# Substitutions in a minibinder against an Enterobacterales sensor protein

The starting design was a 67-residue minibinder, modelled with its first strand lying alongside a strand of its target, a sensor protein from Enterobacterales (possibly a single domain of it). All structures and effects on binding described here came from prediction, not from laboratory measurement.

Target sequence: MAIGLSQIISTQLEVSRAEQLREMANKAELRALQSKINPHFLFNALNAISSSIRLNPDTARQLIFNLSRYLRYNIELKDDEQIDIKRELYQIKDYIAIEQARFGDKLTVIYDIDDDVSCVIPSLLIQPLVENAIVHGIQPCKGKGVVTIGINECGNRVRISVSRHWQRHRSRRGRSRGSRRNAGK

Starting design: MSKKKKDSLTYIIYIPLNAKKAKILKFDEDGLYAVEVELPDGKKVYIVVRVLDEDGNIVKVIEDEEQ

Predicted starting complex, target first:
Amino acid sequence: MAIGLSQIISTQLEVSRAEQLREMANKAELRALQSKINPHFLFNALNAISSSIRLNPDTARQLIFNLSRYLRYNIELKDDEQIDIKRELYQIKDYIAIEQARFGDKLTVIYDIDDDVSCVIPSLLIQPLVENAIVHGIQPCKGKGVVTIGINECGNRVRISVSRHWQRHRSRRGRSRGSRRNAGK
Amino acid sequence: MSKKKKDSLTYIIYIPLNAKKAKILKFDEDGLYAVEVELPDGKKVYIVVRVLDEDGNIVKVIEDEEQ
Repeated sequence: MAIGLSQIISTQLEVSRAEQLREMANKAELRALQSKINPHFLFNALNAISSSIRLNPDTARQLIFNLSRYLRYNIELKDDEQIDIKRELYQIKDYIAIEQARFGDKLTVIYDIDDDVSCVIPSLLIQPLVENAIVHGIQPCKGKGVVTIGINECGNRVRISVSRHWQRHRSRRGRSRGSRRNAGK
Repeated sequence: MSKKKKDSLTYIIYIPLNAKKAKILKFDEDGLYAVEVELPDGKKVYIVVRVLDEDGNIVKVIEDEEQ
């Protein structure tokens, strides 16, 4: 019997979406989000190191090692390089060590990672999500932010999750930075 | 007014444990991208990042292709 109009429309939308995805994949090779080094991050990392030299020289030295490994990972990996997920996790921890030095108590990172999970991923699958969560989710707010990085086995798949959540500062008065409009909050 | 800015956002992607190769295909302005995964039998599967809001509702998703 005839297929319902809803099924016909749904099928046509799925076909159009698949074609659009393929075209965007071709454009993605031209627009590859290959930023091997984020200039703002690099400048901010160097500033955090510089600020630590007088008061916390061992911390400054550690941050230099973190930055060096971060740069090596981002510069030396080829596009589409296949890596184990734990190798990128190690890189993410170097990045987070630097951001932790920048943001101090404003940034809490939680790792929810199953033991012994191994799977193949393309390099820089997770890293941009983590960077985005810190830069866009936590930096604008006045309160504390939490980023949770999950790597969990789920049936025959690995679930990779990056969550950002910022906790409002407990204030009884409205603040102008990041202020609401005329609502007074 | 209950219309607050989103306090949390979650990005989720599922990668098959038996993936032989994976490739990031695109990245749009909302942070969505697809991952092309090659399975051991040579099939290619396209997997997308799902974005959840603070209530756990899916904000944006591109359906997987398995053909």

Binder residues L9, Y11, I13 and I15 formed backbone hydrogen bonds with target R164, V162, I160 and V158, respectively, and binder D7 and L17 extended this pairing at either end. The side chains of binder Y11, I15, I24 and Y33 covered the target's helical residues L125 and L129, while binder A22 and K23 reached target Q82 and D80. Each mutant was compared with the parent sequence, meaning the best design up to that point.

## D7Y

Binder D7, in the loop before the first strand, shared a backbone hydrogen bond with target W166. There was reason to expect that D7Y would make binding neither stronger nor weaker, and it was not kept. The tyrosine preserved that bond, lay against target R168 and hydrogen-bonded to it. Contacts made from a presumably mobile loop may have been worth little.

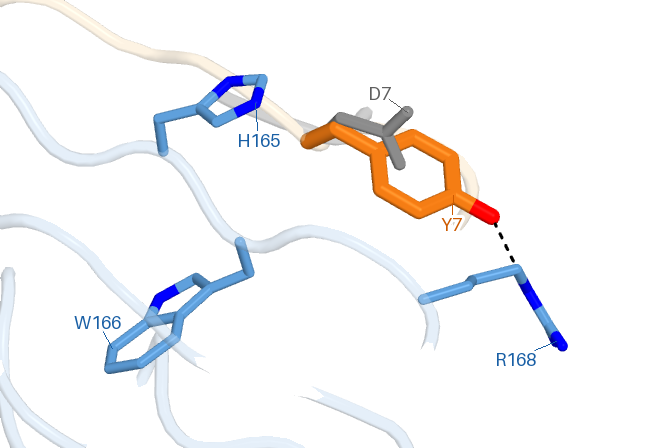
D7Y near target H165, W166 and R168, with the old side chain in gray, the new one in orange and target residues in blue. Throughout, dashed lines are the polar contacts of just the one model drawn; the description keeps to bonds found in a majority of the models.

## L9F and I12L

In the binder's first strand, L9 paired with and rested against target R164, and I12 touched target R159. Applied together, L9F and I12L yielded a tighter predicted binder, which became the parent sequence.

F9 kept the contacts with R164 and also reached target A133, while L12 still touched R159. Binder Y11 gained target N132 and V162, and binder Y14 gained target C154, although binder D7 lost its backbone pairing with target W166. The larger ring may have filled space between the target's strand and helix, but neither substitution was tested alone.

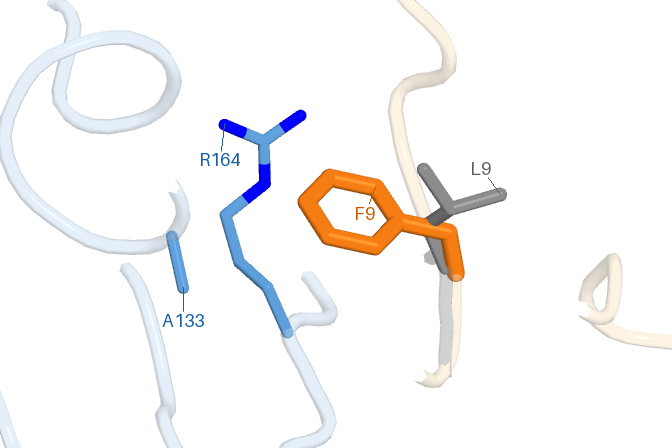
L9F beside target A133 and R164.

## S8N

Binder S8, just ahead of the first strand, leaned on target H165. The S8N change seemed to do nothing for predicted binding and was left behind. Asparagine retained the contact and added a hydrogen bond to the backbone of target W166, which may only have replaced a bond to water.

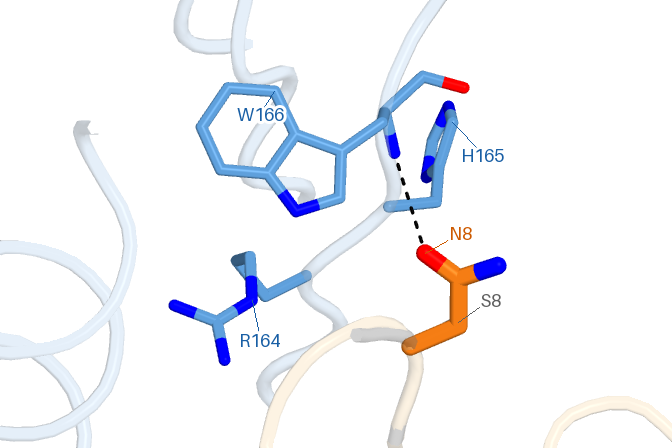
S8N with target R164, H165 and W166.

## Y14E

Binder Y14, in the first strand, lay across target C154, R157 and R159. Y14E was expected to leave binding about as strong as before, so the parent sequence stood. Glutamate lost C154 but stayed against both arginines, with a backbone hydrogen bond to R157, and binder I15 picked up target C119. A negative charge near the arginines may have offset the loss of the ring, though no salt bridge appeared.

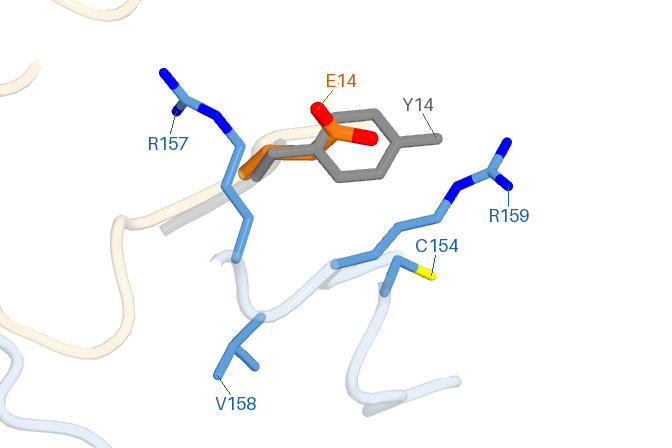
Y14E against target C154, R157, V158 and R159.

## K6M, D7G, Y11L and A22K

In the binder's opening loop, K6 made a backbone hydrogen bond to target R164, and D7 a salt bridge with target K142. Binder Y11 paired with target V162 and touched L129 and N132. Binder A22, in the second strand, sat against target I121 and P122 and bonded through its backbone to Q82.

These four substitutions yielded a far looser predicted binder, which was discarded. It could not be placed reliably on the target, leaving no contacts to interpret. Lysine may have been too long for alanine's site, but any of the substitutions could have contributed.

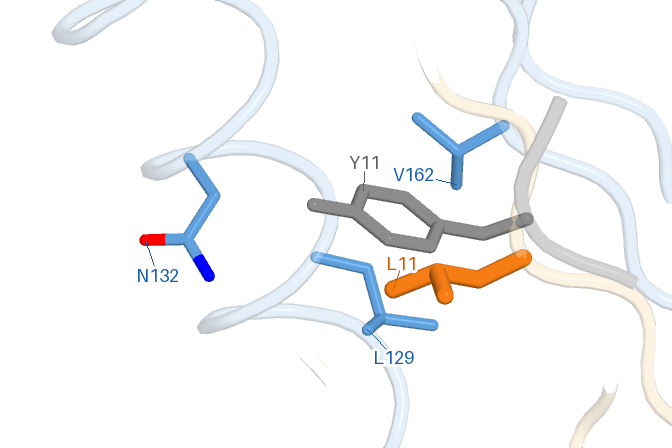
Y11L near target L129, N132 and V162, with the mutant overlaid on the earlier design's pose.

## L25I

Binder L25, in the second strand, had no lasting contact with the target. The L25I change seemed to help predicted binding and was carried forward. Isoleucine also stayed clear of the target, but binder K23 regained its contact with target D80. Beta-branched residues favor strands, so I25 may have steadied this segment, an idea that the contacts alone could not confirm.

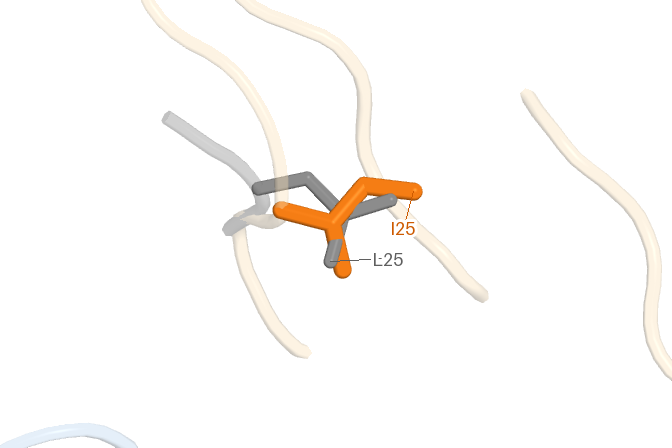
L25I, with no target residue near enough to be drawn.

## I24T

Binder I24, also in the second strand, rested on target P122 and L125. There was reason to expect that I24T would weaken binding, and it was rejected.

Threonine reached only P122. Binder I15 moved from target L125 to C119, and binder I13 from target I160 to L125, while binder A22 gained target V120 and binder K23 lost target D80. The smaller, more polar side chain probably covered this hydrophobic patch less well.

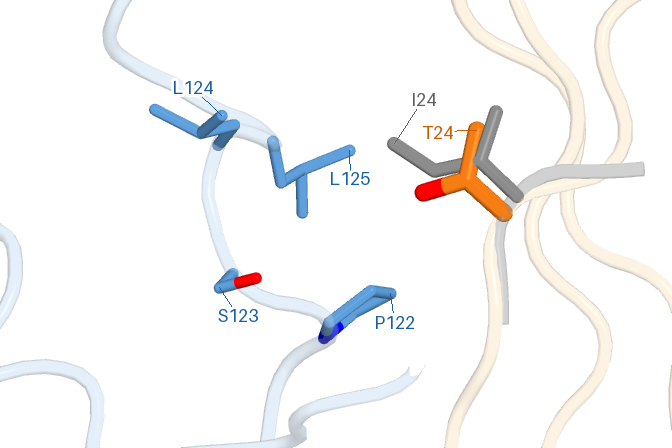
I24T with target P122, S123, L124 and L125.

## P16Q

Binder P16, at the end of the first strand, only grazed target C119, N156 and R157. Applied to this binder, P16Q yielded much looser predicted binding and was dropped.

Glutamine's contacts were just as faint, but binder I13 shifted from target I160 to L125, and binder Y14 lost target C154. These changes hardly explained so large an effect. Proline's rigid backbone may have set the shape of the strand as it entered the next loop.

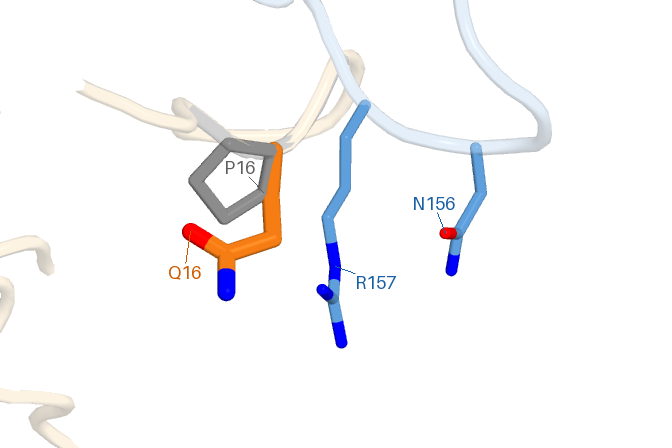
P16Q beside target N156 and R157.

## Y11M and E66K

Binder Y11 touched target L129, N132 and V162 from the middle of the paired strand, whereas binder E66, near the C-terminus, had no regular partner on the target. The combined change seemed to make no difference to predicted binding and was not adopted.

Methionine retained those contacts and the backbone pairing, and K66 remained away from the target. Binder L12 and I15 gained target S161 and C119, respectively. A long, flexible hydrophobic side chain apparently could stand in for the ring.

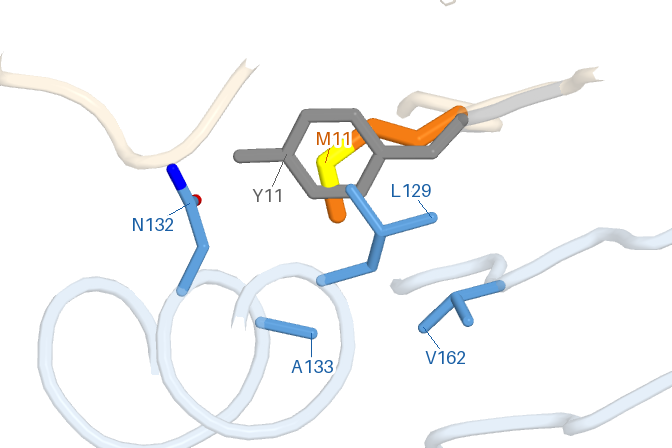
Y11M among target L129, N132, A133 and V162.

## D7Y, L12I, P16D and I24V

In this parent sequence, binder D7 formed salt bridges with target K142 and R168, and touched and hydrogen-bonded to W166. Binder L12 met target R159, binder P16 brushed target C119, N156 and R157, and binder I24 covered target P122 and L125.

There was reason to expect far weaker binding from this mutant, and it was set aside. No dependable bound arrangement emerged. Given the result for P16Q, losing the proline was a likely contributor, although the other substitutions could not be cleared.

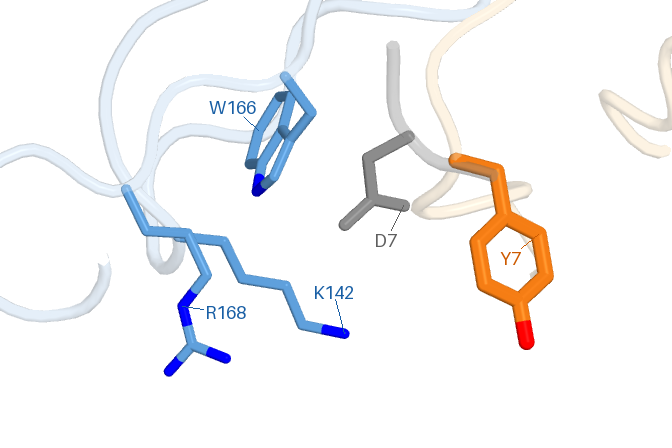
D7Y with target K142, W166 and R168.

## Y11N and L17E

Binder Y11 spanned target L129, N132 and V162. Binder L17, in the loop after the first strand, lay against target E153, N156, R157 and V158, pairing its backbone with N156. Together, Y11N and L17E yielded a much looser predicted binder, which was not kept.

Both backbone pairings survived, but the N11 side chain reached only L129, and E17 lost V158 and brought a negative charge close to E153. Binder I15 also slipped off target L125, among other shifts. Poorer hydrophobic cover and charge repulsion were both plausible causes, and their shares could not be separated.

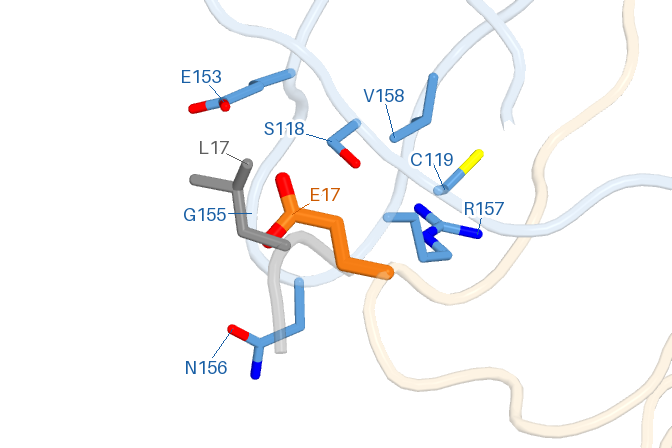
L17E near target S118, C119, E153 and G155 through V158.

## Y11N, L12F, L17Y and Y33Q

Binder Y11 touched target L129, N132 and V162, binder L12 met target R159, and binder L17 sat by target E153 and N156 through V158. From the third strand, binder Y33 covered target L125 and L129 and hydrogen-bonded to the L125 backbone.

The change seemed to hurt predicted binding badly and was abandoned. The modelled complex was too uncertain to inspect. Replacing both tyrosines with smaller polar residues may have uncovered target L129, though the added bulk at binder positions 12 and 17 could also have mattered.

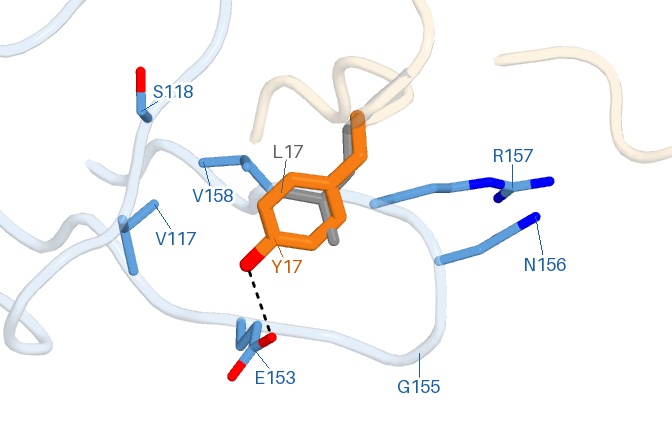
L17Y near target V117, S118, E153 and G155 through V158.

## K6F, Y14S, K21G and G31S

Binder Y14 lay over target C154, R157 and R159. The other three binder residues made only glancing contacts: K6 with target R164, K21 with target Q82 and V120, and G31 with target L129 and N132. These substitutions were expected to make binding far weaker, and the parent sequence was retained.

The binder shifted on the target. F6 lay along target H165, W166 and Q167 with a backbone bond to R168, and S14 hydrogen-bonded to R157 but lost C154 and R159. G21 only brushed Q82, S31 had no steady partner, and binder Y33 lost its side-chain packing with target L125. Because Y14E had been tolerated, loss of the ring alone seemed an insufficient explanation. Adding or removing glycine may have disturbed the binder's second and third strands.

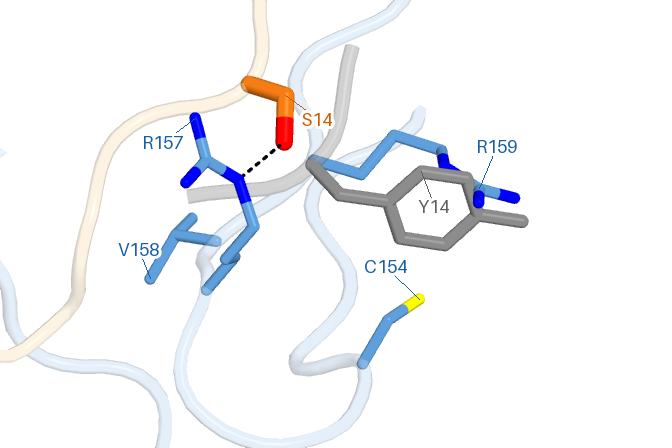
Y14S against target C154, R157, V158 and R159.

## K5Y, L17K, F27M and K43S

Binder L17 rested against target E153, N156, R157 and V158. Binder K5 in the opening loop, F27 in the second strand and K43 in the fourth had no persistent target contacts. Applied to this binder, the four substitutions yielded tighter predicted binding, and all entered the parent sequence.

K17 preserved leucine's contacts and backbone pairing, and added a salt bridge with E153 and a hydrogen bond to the backbone of target G155. The other three new residues stayed off the target, while binder S8 and I15 gained target H165 and C119, respectively. Lysine, with a hydrocarbon stem and a positive tip, was the likeliest source of the gain, though no mutant isolated it.

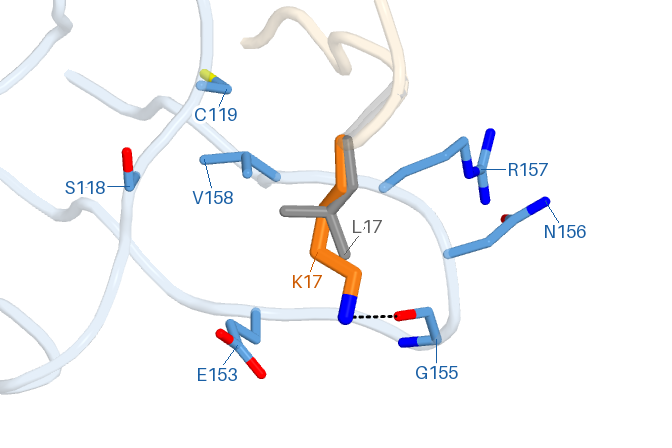
L17K near target S118, C119, E153 and G155 through V158.

## Y5F, L12Y, Y14F and I24P

Binder Y5 had no stable target contact, and binder L12 touched target R159. Binder Y14 lay on target C154, R157 and R159, and binder I24 on target P122 and L125. This change seemed to hurt predicted binding severely and was rejected.

F5 reached target N132 and H136, Y12 added target S161, and F14 kept the tyrosine's partners. However, P24 and binder I15 both lost target L125, which binder I13 now touched, echoing I24T. Proline also lacks the backbone NH used in strand pairing, making I24P the leading suspect, although it was not tested alone.

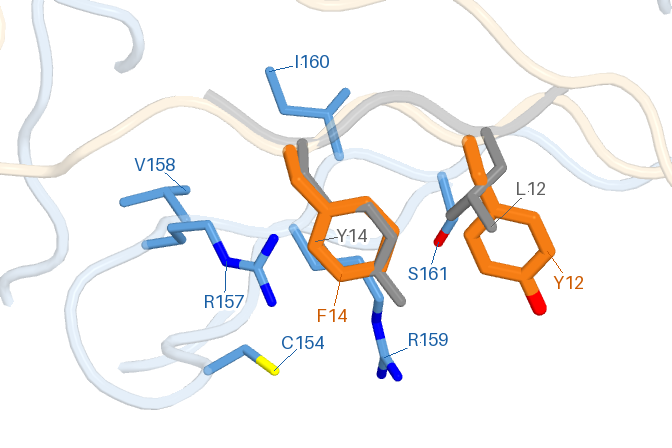
Y14F and L12Y along target C154 and R157 through S161.

## I13V

Binder I13, in the first strand, paired with target I160 and pressed against it. There was reason to expect that I13V would neither strengthen nor weaken binding, and isoleucine stayed. Valine preserved both interactions, suggesting that a slightly smaller beta-branched side chain was sufficient.

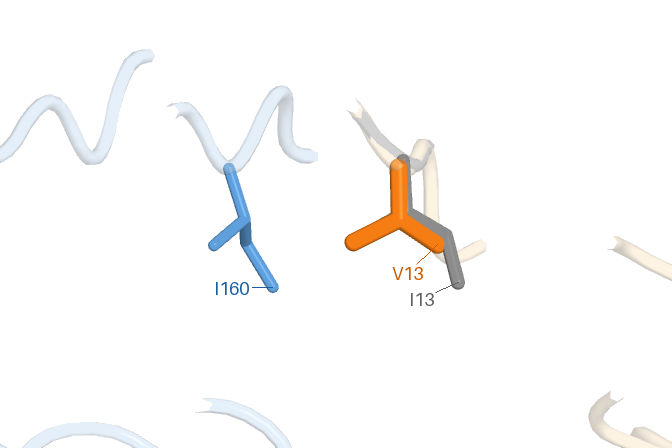
I13V beside target I160.

## The final design and what the target favored

The best design carried K5Y, L9F, I12L, L17K, L25I, F27M and K43S. It was predicted to bind far better than the starting design, with a confidently modelled interface.

Final design: MSKKYKDSFTYLIYIPKNAKKAKIIKMDEDGLYAVEVELPDGSKVYIVVRVLDEDGNIVKVIEDEEQ

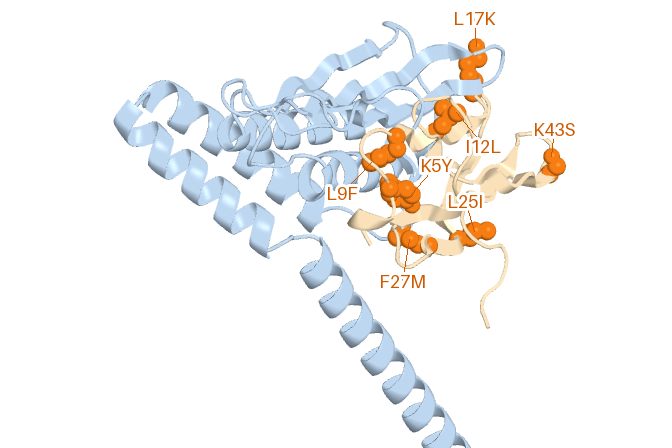
The whole final complex, with the target in pale blue, the binder in pale orange and side chains that differ from the start as orange spheres.

The predictions favored a binder strand paired through positions 9, 11, 13 and 15 with target R164, V162, I160 and V158, and bearing hydrophobic side chains. Phenylalanine at binder position 9 reached target A133, position 11 accommodated tyrosine or methionine, and position 13 accepted isoleucine or valine. Binder I15, I24 and Y33, with V49 alongside, covered the patch formed by target P122, L125 and L129.

At the end of that strand, the predictions favored proline at binder position 16 and, with less direct evidence, lysine at 17 opposite target E153. Isoleucine was preferred to leucine at binder position 25, despite making no contact. Binder position 14 tolerated glutamate, and extra hydrogen bonds from positions 7 and 8 brought no predicted gain.

The clearest things to avoid were replacing binder P16 and putting a smaller polar residue at position 24. Evidence from combined substitutions also argued against proline at 24, an acid at 17, and smaller polar residues at 11 or 33.